# Mutations at the interface between an antibody Fv and a MerR family regulator

The target is a MerR family transcriptional regulator from Bacillales.

Target sequence: MPGKLLTIAEIAKQLDIPESTARFYRDRFEAFVPSVGEGRKKRYLPEAAEVLRFMRKLQTQRNRNGDRRGSKPHVS

Starting Fv, numbered sequentially along VH and VL: VH: QVQLVQSGAEVRKPGASVKVSCKASGDSFSDRLLSWVRQAPGQGLEWMGSIILILGRAAYAQKFQGRVTITADESTSTAYMELSSLRSEDTAIYYCARESEYTPYLDSWGKGTLVTVSS VL: DIQMTQSPSTLSASIGDRVTITCRASEGLDDSLAWYQQKPGKAPKLLIYKASNLESGAPSRFSGSGSGTDFTLTISSLQPDDFATYYCQQTYSHPITFGGGTKLEIK

Structure prediction before any mutation:
């Protein structure tokens, strides 16, 4: 998957998640999410989608196990 | 439950490199993040970087960018941290610690590896 | 990066005292904060997670409170075993950041 830089909206579409959820994962994993540009012009390397997919997997595991809660789901 | 077993103490001269290992036993290795945190004598905890084990993807503190490499070998359940261009200020205890499955709490810590850099 | 400011850096107290250590974040964390206890020569040990939840096995005299940017760790009645250095850590995001530590000395 070398190629074009992606917007956060495009990553959200690849992952089939709301853009707000993708922004939440990106912000929580900032150190792992390679980007170019600043502000609203930020674009992401394709590897960023792999990182956010990993975060989605962690959220699924948290929901199944139930403890160690953030007692409310994160919303944007 | 997981135990994190780190390699033994190291002595190096300035300019050399050191590679510390951290072997996980017990739980699944690849579903977690693992962090490297160092502590110089009498000083606080300093995050060096973390690796998403299943992806082999590391992120580094800006201070260490270019000198640190964090890798993992899933087949042996072992992570590695290599620090190059060593200076006396790199004398510290180097800990590996595993993040909680759900949040970045560091709920399992290795015992630490003393790295001494002296001329 | 989220900056963590911990105070005091050193605290002297007597057995039986109520002790409070504070930690301030440069950004709102909600409740995403952990506390660690570290004794000399040992690795840190998780004490409190999610600001106020006591880790299994930790003594009930320890409690955590706060949300947003201001957090406290309290020891209700100081015991000899509590001589240690305490660190806060924001658990909100990577990069991981720690407070500077509070060395608790028993007098």
């Amino acid at each position: 998957m070398p190629g074009k830089l992606l917007t956060i909206a495009e990553i959200a579409k690849q992952l089939d998640i709301p853009e707000s959820t993708a922004r939440f994962y990106r912000d929580r994993f900032e150190a792992f999410v390679p980007s170019v540009g600043e502000g609203r012009k930020k674009r992401y390397l394709p590897e960023a989608a792999e990182v956010l997919r990993f975060m989605r997997k962690l959220q699924t595991q948290r929901n199944r196990n139930g403890d160690r809660r953030g007692s409310k789901p994160h919303v944007s | 439950q997981v135990q994190l077993v780190q390699s033994g103490a190291e002595v190096r001269k300035p300019g050399a490199s050191v590679k510390v290992s951290c072997k996980a036993s017990g739980d699944s290795f690849s579903d977690r993040l693992l962090s490297w945190v160092r502590q110089a004598p009498g000083q606080g905890l300093e995050w060096m970087g973390s690796i998403i084990l299943i992806l082999g993807r590391a992120a580094y503190a800006q201070k260490f960018q270019g000198r640190v490499t964090i890798t993992a070998d899933e087949s042996t359940s072992t992570a590695y941290m290599e620090l190059s261009s060593l200076r006396s200020e790199d004398t510290a205890i180097y800990y590996c610690a595993r993040e909680s499955e759900y949040t970045p709490y560091l709920d399992s810590w290795g015992k630490g590896t003393l790295v001494t850099v002296s001329s | 990066d989220i900056q963590m400011t911990q105070s005091p850096s050193t605290l002297s107290a007597s057995i039986g005292d109520r002790v409070t250590i504070t930690c301030r974040a440069s950004e709102g964390l909600d409740d995403s904060l952990a506390w660690y206890q570290q004794k000399p020569g040992k690795a840190p040990k998780l004490l409190i997670y999610k600001a106020s939840n006591l880790e299994s096995g930790a003594p009930s005299r320890f409690s955590g409170s706060g949300s947003g940017t201001d957090f406290t760790l309290t020891i209700s009645s100081l015991q000899p075993d509590d001589f240690a250095t305490y660190y806060c850590q924001q658990t909100y995001s990577h990069p991981i950041t720690f407070g500077g530590g509070t060395k608790l000395e028993i007098k």

All structures here are predictions, and each judgement of binding is computed from them rather than measured.

## 1. Design 1

The first design combines VH Ser50Tyr, VH Ala58Tyr, VL Glu55Asp and VL Ser93Tyr. VH Ser50 rests against the target's Phe32, which VH Ala58 only grazes; VL Ser93 meets the target's Arg28, and VL Glu55 has no steady partner.

Predicted binding is far weaker than for the starting Fv, and no reliable pose emerges. Large rings replacing small side chains may crowd the interface.

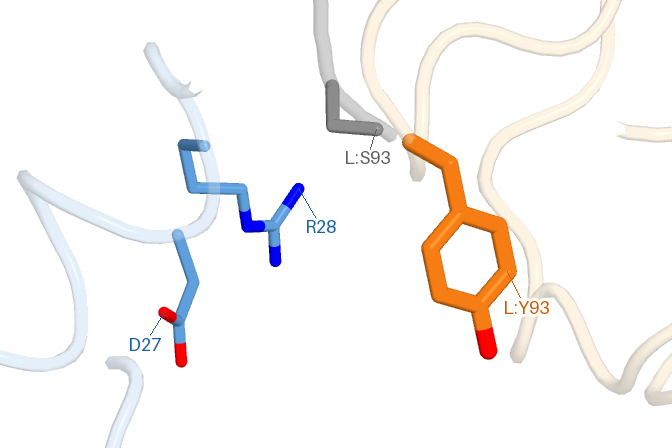
VL Ser93Tyr, overlaid on the earlier pose near target Asp27 and Arg28, with the old side chain gray, the new one orange and target residues blue. Each close-up shows one of several predicted models, with close polar atoms joined by dashes; the text goes by what most predictions agree on, which may be fewer bonds.

## 2. Design 2

VH Leu55Gln and Tyr102Lys accompany VL Thr91Val and Pro95Leu. VH Leu55 lies against target Glu50 and Val51, and VL Pro95 against Ala31. VH Tyr102, in CDR-H3, contacts target Gln61, Arg62 and Arg68 and hydrogen-bonds to Asn65. VL Thr91 makes no lasting contact.

This design ranks far worse, with no dependable model of the complex. Repulsion between the new lysine and the target's arginines is one possible cause.

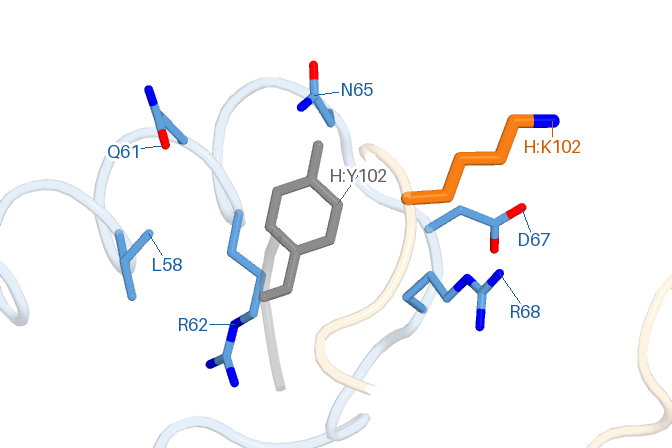
VH Tyr102Lys, overlaid on the earlier pose near target Gln61, Arg62, Asn65 and Arg68.

## 3. Design 3

The mutations are VH Leu55Arg, Ala58Leu and Asp107Gln, with VL Pro95Ile. VH Leu55 covers target Glu50 and Val51, VH Ala58 brushes Phe32, and VL Pro95 touches Ala31. VH Asp107 has no regular partner.

The result is a much poorer predicted binder whose placement is uncertain. Arginine could in principle pair with Glu50, but may be a poor substitute for leucine against nonpolar Val51.

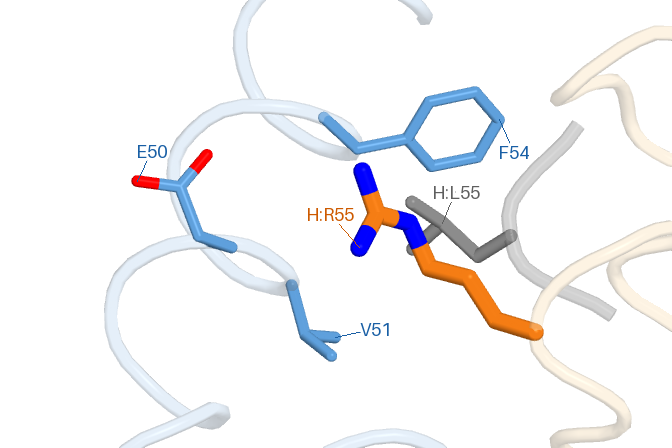
VH Leu55Arg with target Glu50, Val51 and Phe54.

## 4. Design 4

VH Leu33Met alters a CDR-H1 residue nestled against target Phe29, Phe32 and Phe54. VL Ser93Asp and Pro95Gly alter CDR-L3 residues that touch target Arg28 and Ala31, respectively.

The combination is predicted to diminish binding. Methionine keeps the aromatic contacts, but the pose moves: VL Asp93 only skims target Asp27 and Arg28, VL Gly95 leaves Ala31, and VL His94 loses Phe32. Exchanging rigid proline for flexible glycine may loosen the loop.

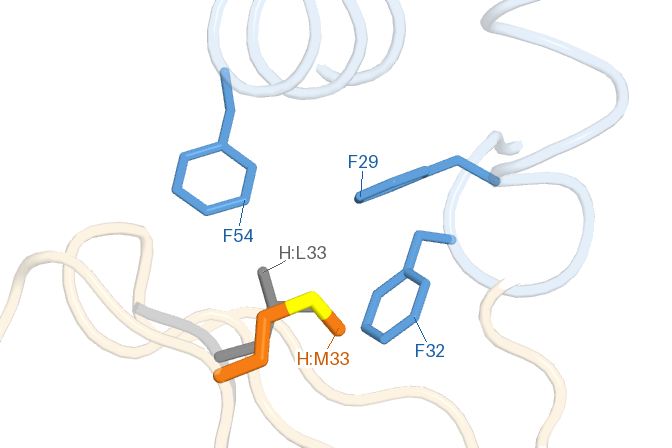
VH Leu33Met with target Phe29, Phe32 and Phe54.

## 5. Design 5

This design carries VH Ile52Arg, Arg57Thr and Asp107Ser. VH Ile52, in CDR-H2, sits among target Phe29, Phe32, Val51 and Phe54. VH Arg57 hydrogen-bonds to the backbone of target Phe32 and leans on Pro34, while VH Asp107 has no steady contact.

It is expected to be a far weaker binder, and no convincing pose is found. Burying a charge in so hydrophobic a patch is probably costly, and threonine may be too short to replace the hydrogen bond.

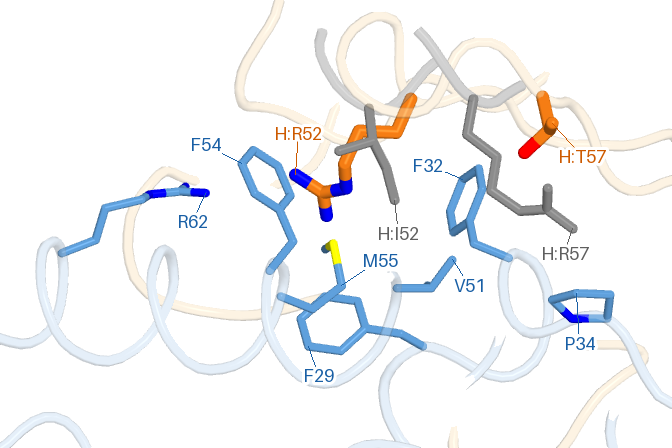
VH Ile52Arg and Arg57Thr with target Phe29, Phe32, Pro34, Val51 and Phe54.

## 6. Design 6

VH Ser50Ile and Ile54Leu change residues touching target Phe32 and Phe54, respectively. VL Tyr49Gln changes a framework residue with no consistent target contact.

The design ranks worse. Both new VH side chains keep their partners, and VL Gln49 finds none. VH Ile52 gains target Met55 and VH Ser100 forms a backbone hydrogen bond to Arg62, but VH Leu33 and Ile52 both lose Phe29. That loss may outweigh the gains.

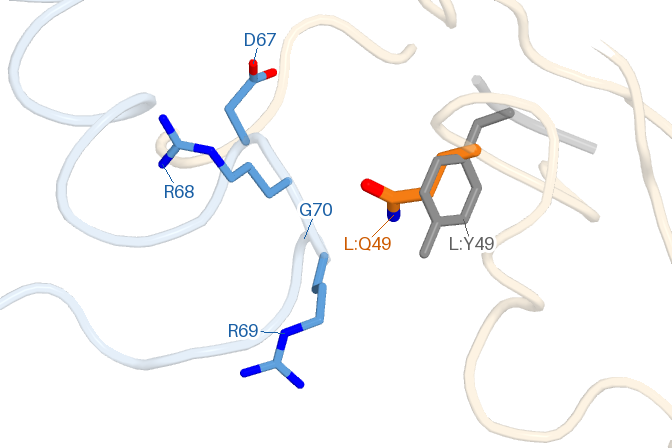
VL Tyr49Gln with target Asp67, Arg68, Arg69 and Gly70.

## 7. Design 7

VH Arg57His is joined by VL Tyr92Glu and His94Phe. VH Arg57 engages the target's Phe32 backbone and Pro34. VL Tyr92 and His94 both make backbone hydrogen bonds with target Arg28, and His94 also touches Phe29 and Phe32.

Predicted binding is weaker. VH His57 preserves its hydrogen bond and reaches target Val51, and VL Glu92 adds a salt bridge to Arg28. However, the pose shifts, VL Phe94 lacks the backbone bond, VH Leu33 and Ile52 leave Phe29, and Leu33 also leaves Phe54. The salt bridge apparently cannot compensate.

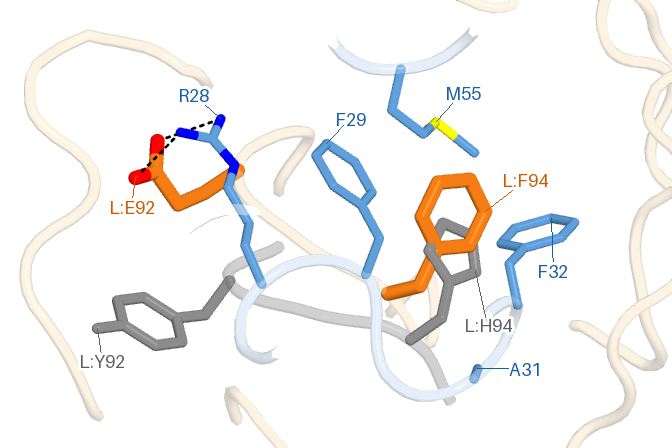
VL His94Phe and Tyr92Glu with target Arg28, Phe29 and Phe32.

## 8. Design 8

Here VH Ile52Tyr and Glu101Asp come with VL Ser93Asn and His94Tyr. VH Ile52 and VL His94 share target Phe29 and Phe32, and VL Ser93 and His94 both engage Arg28. VH Glu101 lightly touches target Leu58 and Gln61.

The mutations are predicted to diminish binding sharply, leaving no trustworthy pose. The tyrosines may be too bulky to share the same phenylalanines.

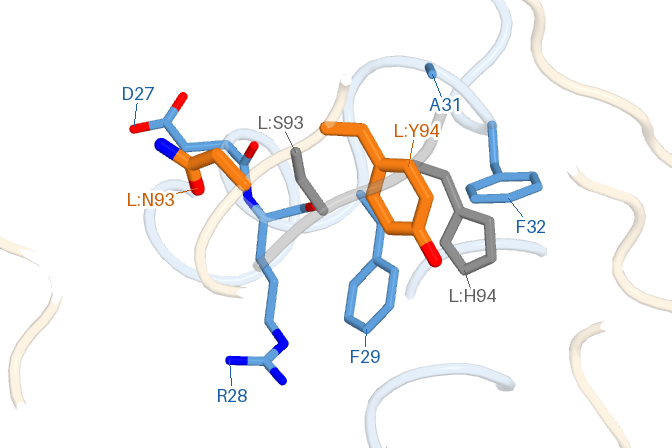
VL His94Tyr and Ser93Asn with target Asp27, Arg28, Phe29 and Phe32.

## 9. Design 9

The mutations are VH Leu33Val, VH Ala59Ile and VL Lys50Tyr. VH Leu33 contacts target Phe29, Phe32 and Phe54, VH Ala59 contacts Ala31 and Phe32, and VL Lys50 has no stable partner.

This is a poorer predicted binder. VH Val33 retains only target Phe54, perhaps because it is shorter. VH Ile59 keeps its contacts and VL Tyr50 makes none. In the altered pose, VL His94 gains target Ala31, but VH Ile52 loses Phe29 and VL Tyr92 and Ser93 no longer lie against Arg28.

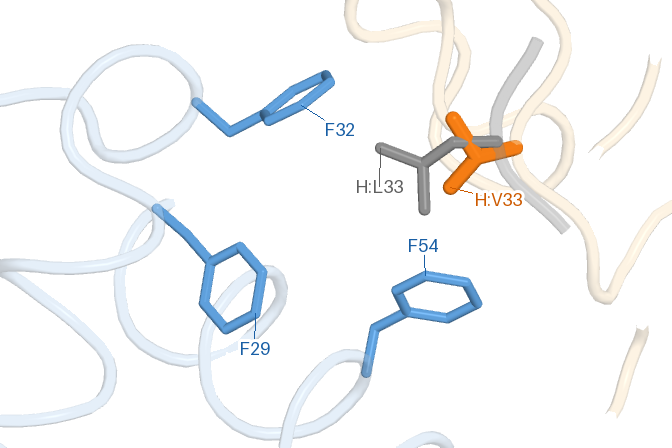
VH Leu33Val with target Phe29, Phe32 and Phe54.

## 10. Design 10

VH Ala58Tyr is paired with VL Lys50His and Ser93Asn. VH Ala58 grazes target Phe32, VL Ser93 rests on Arg28, and VL Lys50 lacks a steady contact.

The design is expected to be a weaker binder. VL His50 reaches target Arg69 and VH Ser100 gains a backbone hydrogen bond to Arg62, while VH Tyr58 still only brushes Phe32. VL Asn93 makes slight contact with target Asp27 and Arg28, and VH Leu33 loses Phe54. Peripheral gains again seem not to repay central losses.

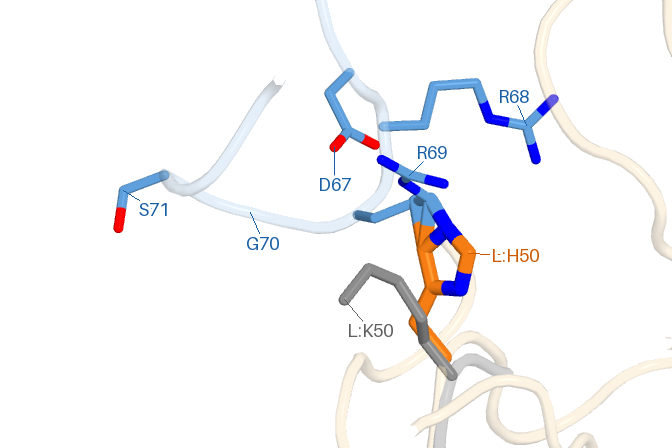
VL Lys50His with target Asp67, Arg68, Arg69 and Gly70.

## 11. Design 11

This design introduces VH Leu33His, Arg57Leu and Tyr102Met, plus VL Tyr49Glu. VH Leu33 faces the target's phenylalanine cluster, and VH Arg57 and Tyr102 hydrogen-bond to its Phe32 backbone and Asn65, respectively. VL Tyr49 has no regular contact.

It ranks far worse and cannot be placed with confidence. Leucine and methionine are ill suited to those hydrogen bonds, and histidine brings polarity to a nonpolar site; any of these could contribute.

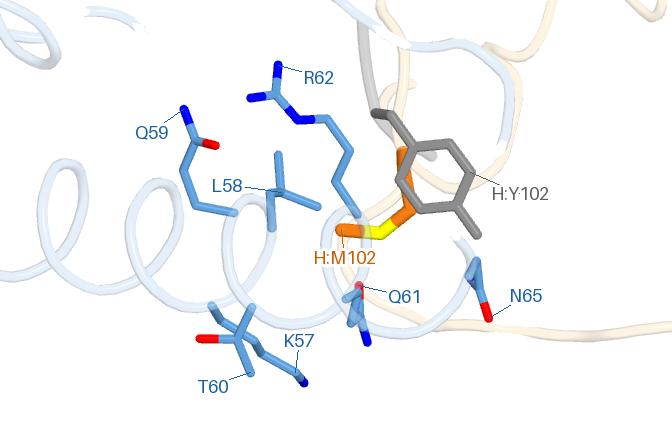
VH Tyr102Met, overlaid on the earlier pose near target Leu58, Gln61, Arg62 and Asn65.

## 12. Design 12

VH Leu55His is combined with VL Tyr49Asp and Tyr92Gln. VH Leu55 touches target Glu50 and Val51, VL Tyr92 lies along Arg28 and bonds to it through the backbone, and VL Tyr49 has no lasting partner.

Predicted binding is much weaker, and the pose is unresolved. Lost nonpolar contact at VH 55 or VL 92 is a plausible cause, though no contacts are available to confirm it.

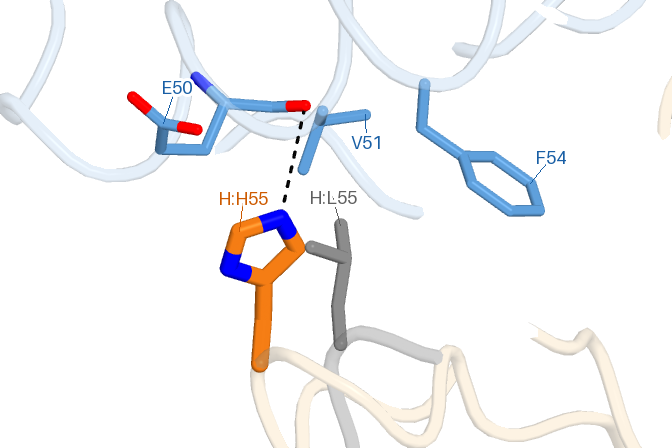
VH Leu55His with target Glu50, Val51 and Phe54.

## 13. Design 13

The mutations are VH Asp31Gln, Arg57Pro and Tyr102Arg. VH Asp31 forms a salt bridge with target Lys57, VH Arg57 bonds to the Phe32 backbone, and VH Tyr102 lies by Gln61, Arg62, Asn65 and Arg68.

The outcome is a far poorer predicted binder with no credible pose. Glutamine cannot form the salt bridge, proline cannot donate the hydrogen bond, and the new arginine may be repelled by the target's own.

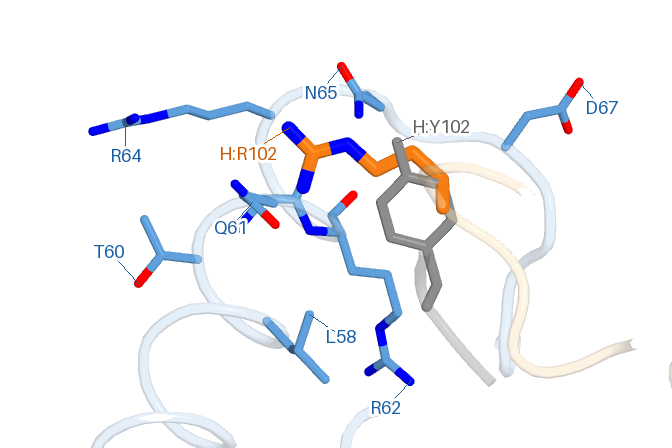
VH Tyr102Arg, overlaid on the earlier pose near target Gln61, Arg62, Arg64 and Asn65.

## 14. Design 14

VH Tyr102Asp and Pro104Leu accompany VL Ser32Asp and Ser93Lys. VH Tyr102 touches target Gln61, Arg62, Asn65 and Arg68, while VH Pro104 has no steady contact. VL Ser93 rests on target Arg28, which VL Ser32 only skims.

The set is predicted to boost binding, and is carried forward as the best design so far. In a shifted pose, VH Asp102 keeps target Gln61, Arg62 and the Asn65 hydrogen bond, and VH Leu104 reaches Phe29. VL Asp32 forms salt bridges with target Arg28 and Arg62, and VL Lys93 stays against Arg28. Acidic residues probably complement this basic surface, although no single mutation can be credited.

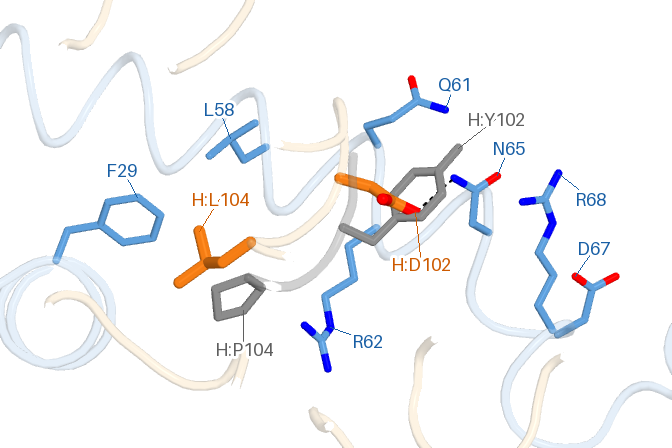
VH Tyr102Asp and Pro104Leu with target Phe29, Gln61, Arg62 and Asn65.

## 15. Design 15

Design 14 receives VH Ser50Ala and Leu55Ser, with VL Leu54Met and Pro95Val. VH Leu55 covers target Glu50 and Val51. VH Ser50 and VL Pro95 now only brush target Phe32 and Ala31, respectively, and VL Leu54 has no stable contact.

The variant ranks worse than the best design so far. VH Ser55 loses its partners, while the other mutated positions change little. As the pose moves, VH Leu33 loses target Phe29, VH Ile54 loses Phe54, and VH Arg57 loses its hydrogen bond. Leucine at VH 55 may therefore help to seat CDR-H2.

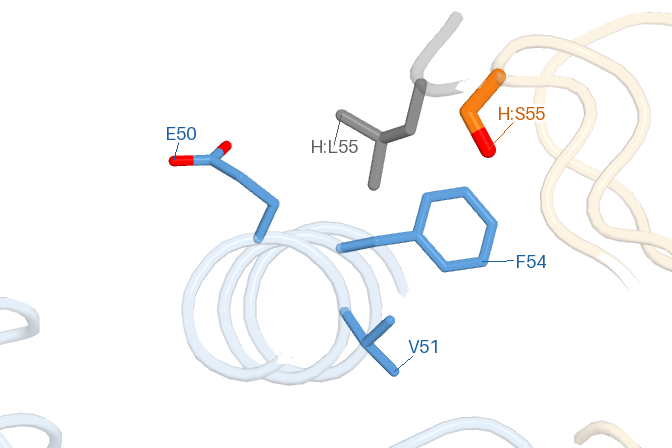
VH Leu55Ser with target Glu50, Val51 and Phe54.

## 16. Design 16

VH Leu33Ile, VH Thr103Gly and VL Asn53Ser are added to design 14. VH Leu33 contacts target Phe29, Phe32 and Phe54, VH Thr103 grazes Arg62, and VL Asn53 has no regular partner.

This design is expected to be a stronger binder, and its mutations are kept. VH Ile33 holds target Phe29 and Phe54 but not Phe32. VH Gly103 and VL Ser53 lightly touch target Leu58 and Arg69, respectively, and VL Lys50 comes near the like-charged Arg69. These contacts do not explain the gain.

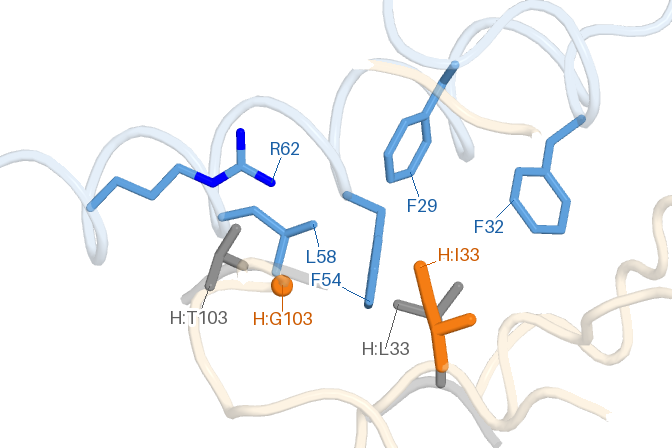
VH Leu33Ile and Thr103Gly with target Phe29, Phe32, Phe54, Leu58 and Arg62.

## What the target asks of a binder

Design 16 is the best overall, with a confidently modelled interface and far stronger predicted binding than the starting Fv. It carries VH Leu33Ile, Tyr102Asp, Thr103Gly and Pro104Leu, and VL Ser32Asp, Asn53Ser and Ser93Lys.

Final sequence: VH: QVQLVQSGAEVRKPGASVKVSCKASGDSFSDRILSWVRQAPGQGLEWMGSIILILGRAAYAQKFQGRVTITADESTSTAYMELSSLRSEDTAIYYCARESEDGLYLDSWGKGTLVTVSS VL: DIQMTQSPSTLSASIGDRVTITCRASEGLDDDLAWYQQKPGKAPKLLIYKASSLESGAPSRFSGSGSGTDFTLTISSLQPDDFATYYCQQTYKHPITFGGGTKLEIK

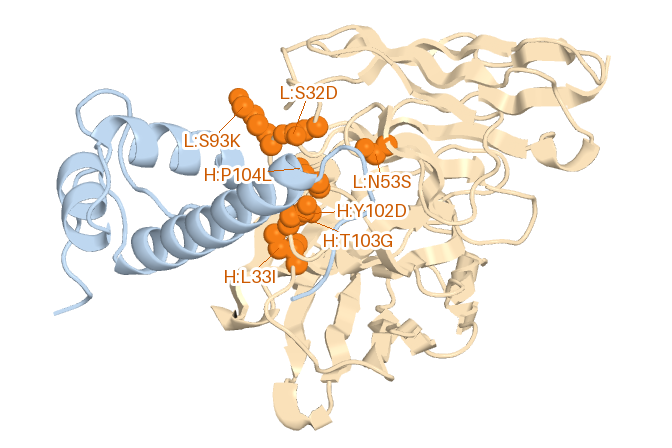
The final complex, with the target pale blue, the Fv pale orange and side chains that differ from the start as orange spheres.

The predictions favor aliphatic side chains over the helical patch formed by target Phe29, Phe32, Val51 and Phe54: isoleucine or leucine at VH 33, isoleucine at VH 52 and 54, leucine at VH 55 and a small alanine at VH 59. At its edge, they favor a hydrogen-bond donor that reaches the target's Phe32 backbone, as VH Arg57 does.

Around this patch, they favor aspartates at VH 31 for target Lys57, at VL 32 for Arg28, and at VH 102 beside Arg62 and Asn65. They also favor keeping VL Tyr92 and His94, with their backbone hydrogen bonds to target Arg28.

The predictions argue against polar or bulky replacements at VH 52 and 55, positive charge at VH 102, replacing VL Pro95, and gaining peripheral contacts at the expense of target Phe29 or Phe54. Because every design changes several residues together, these preferences remain inferences.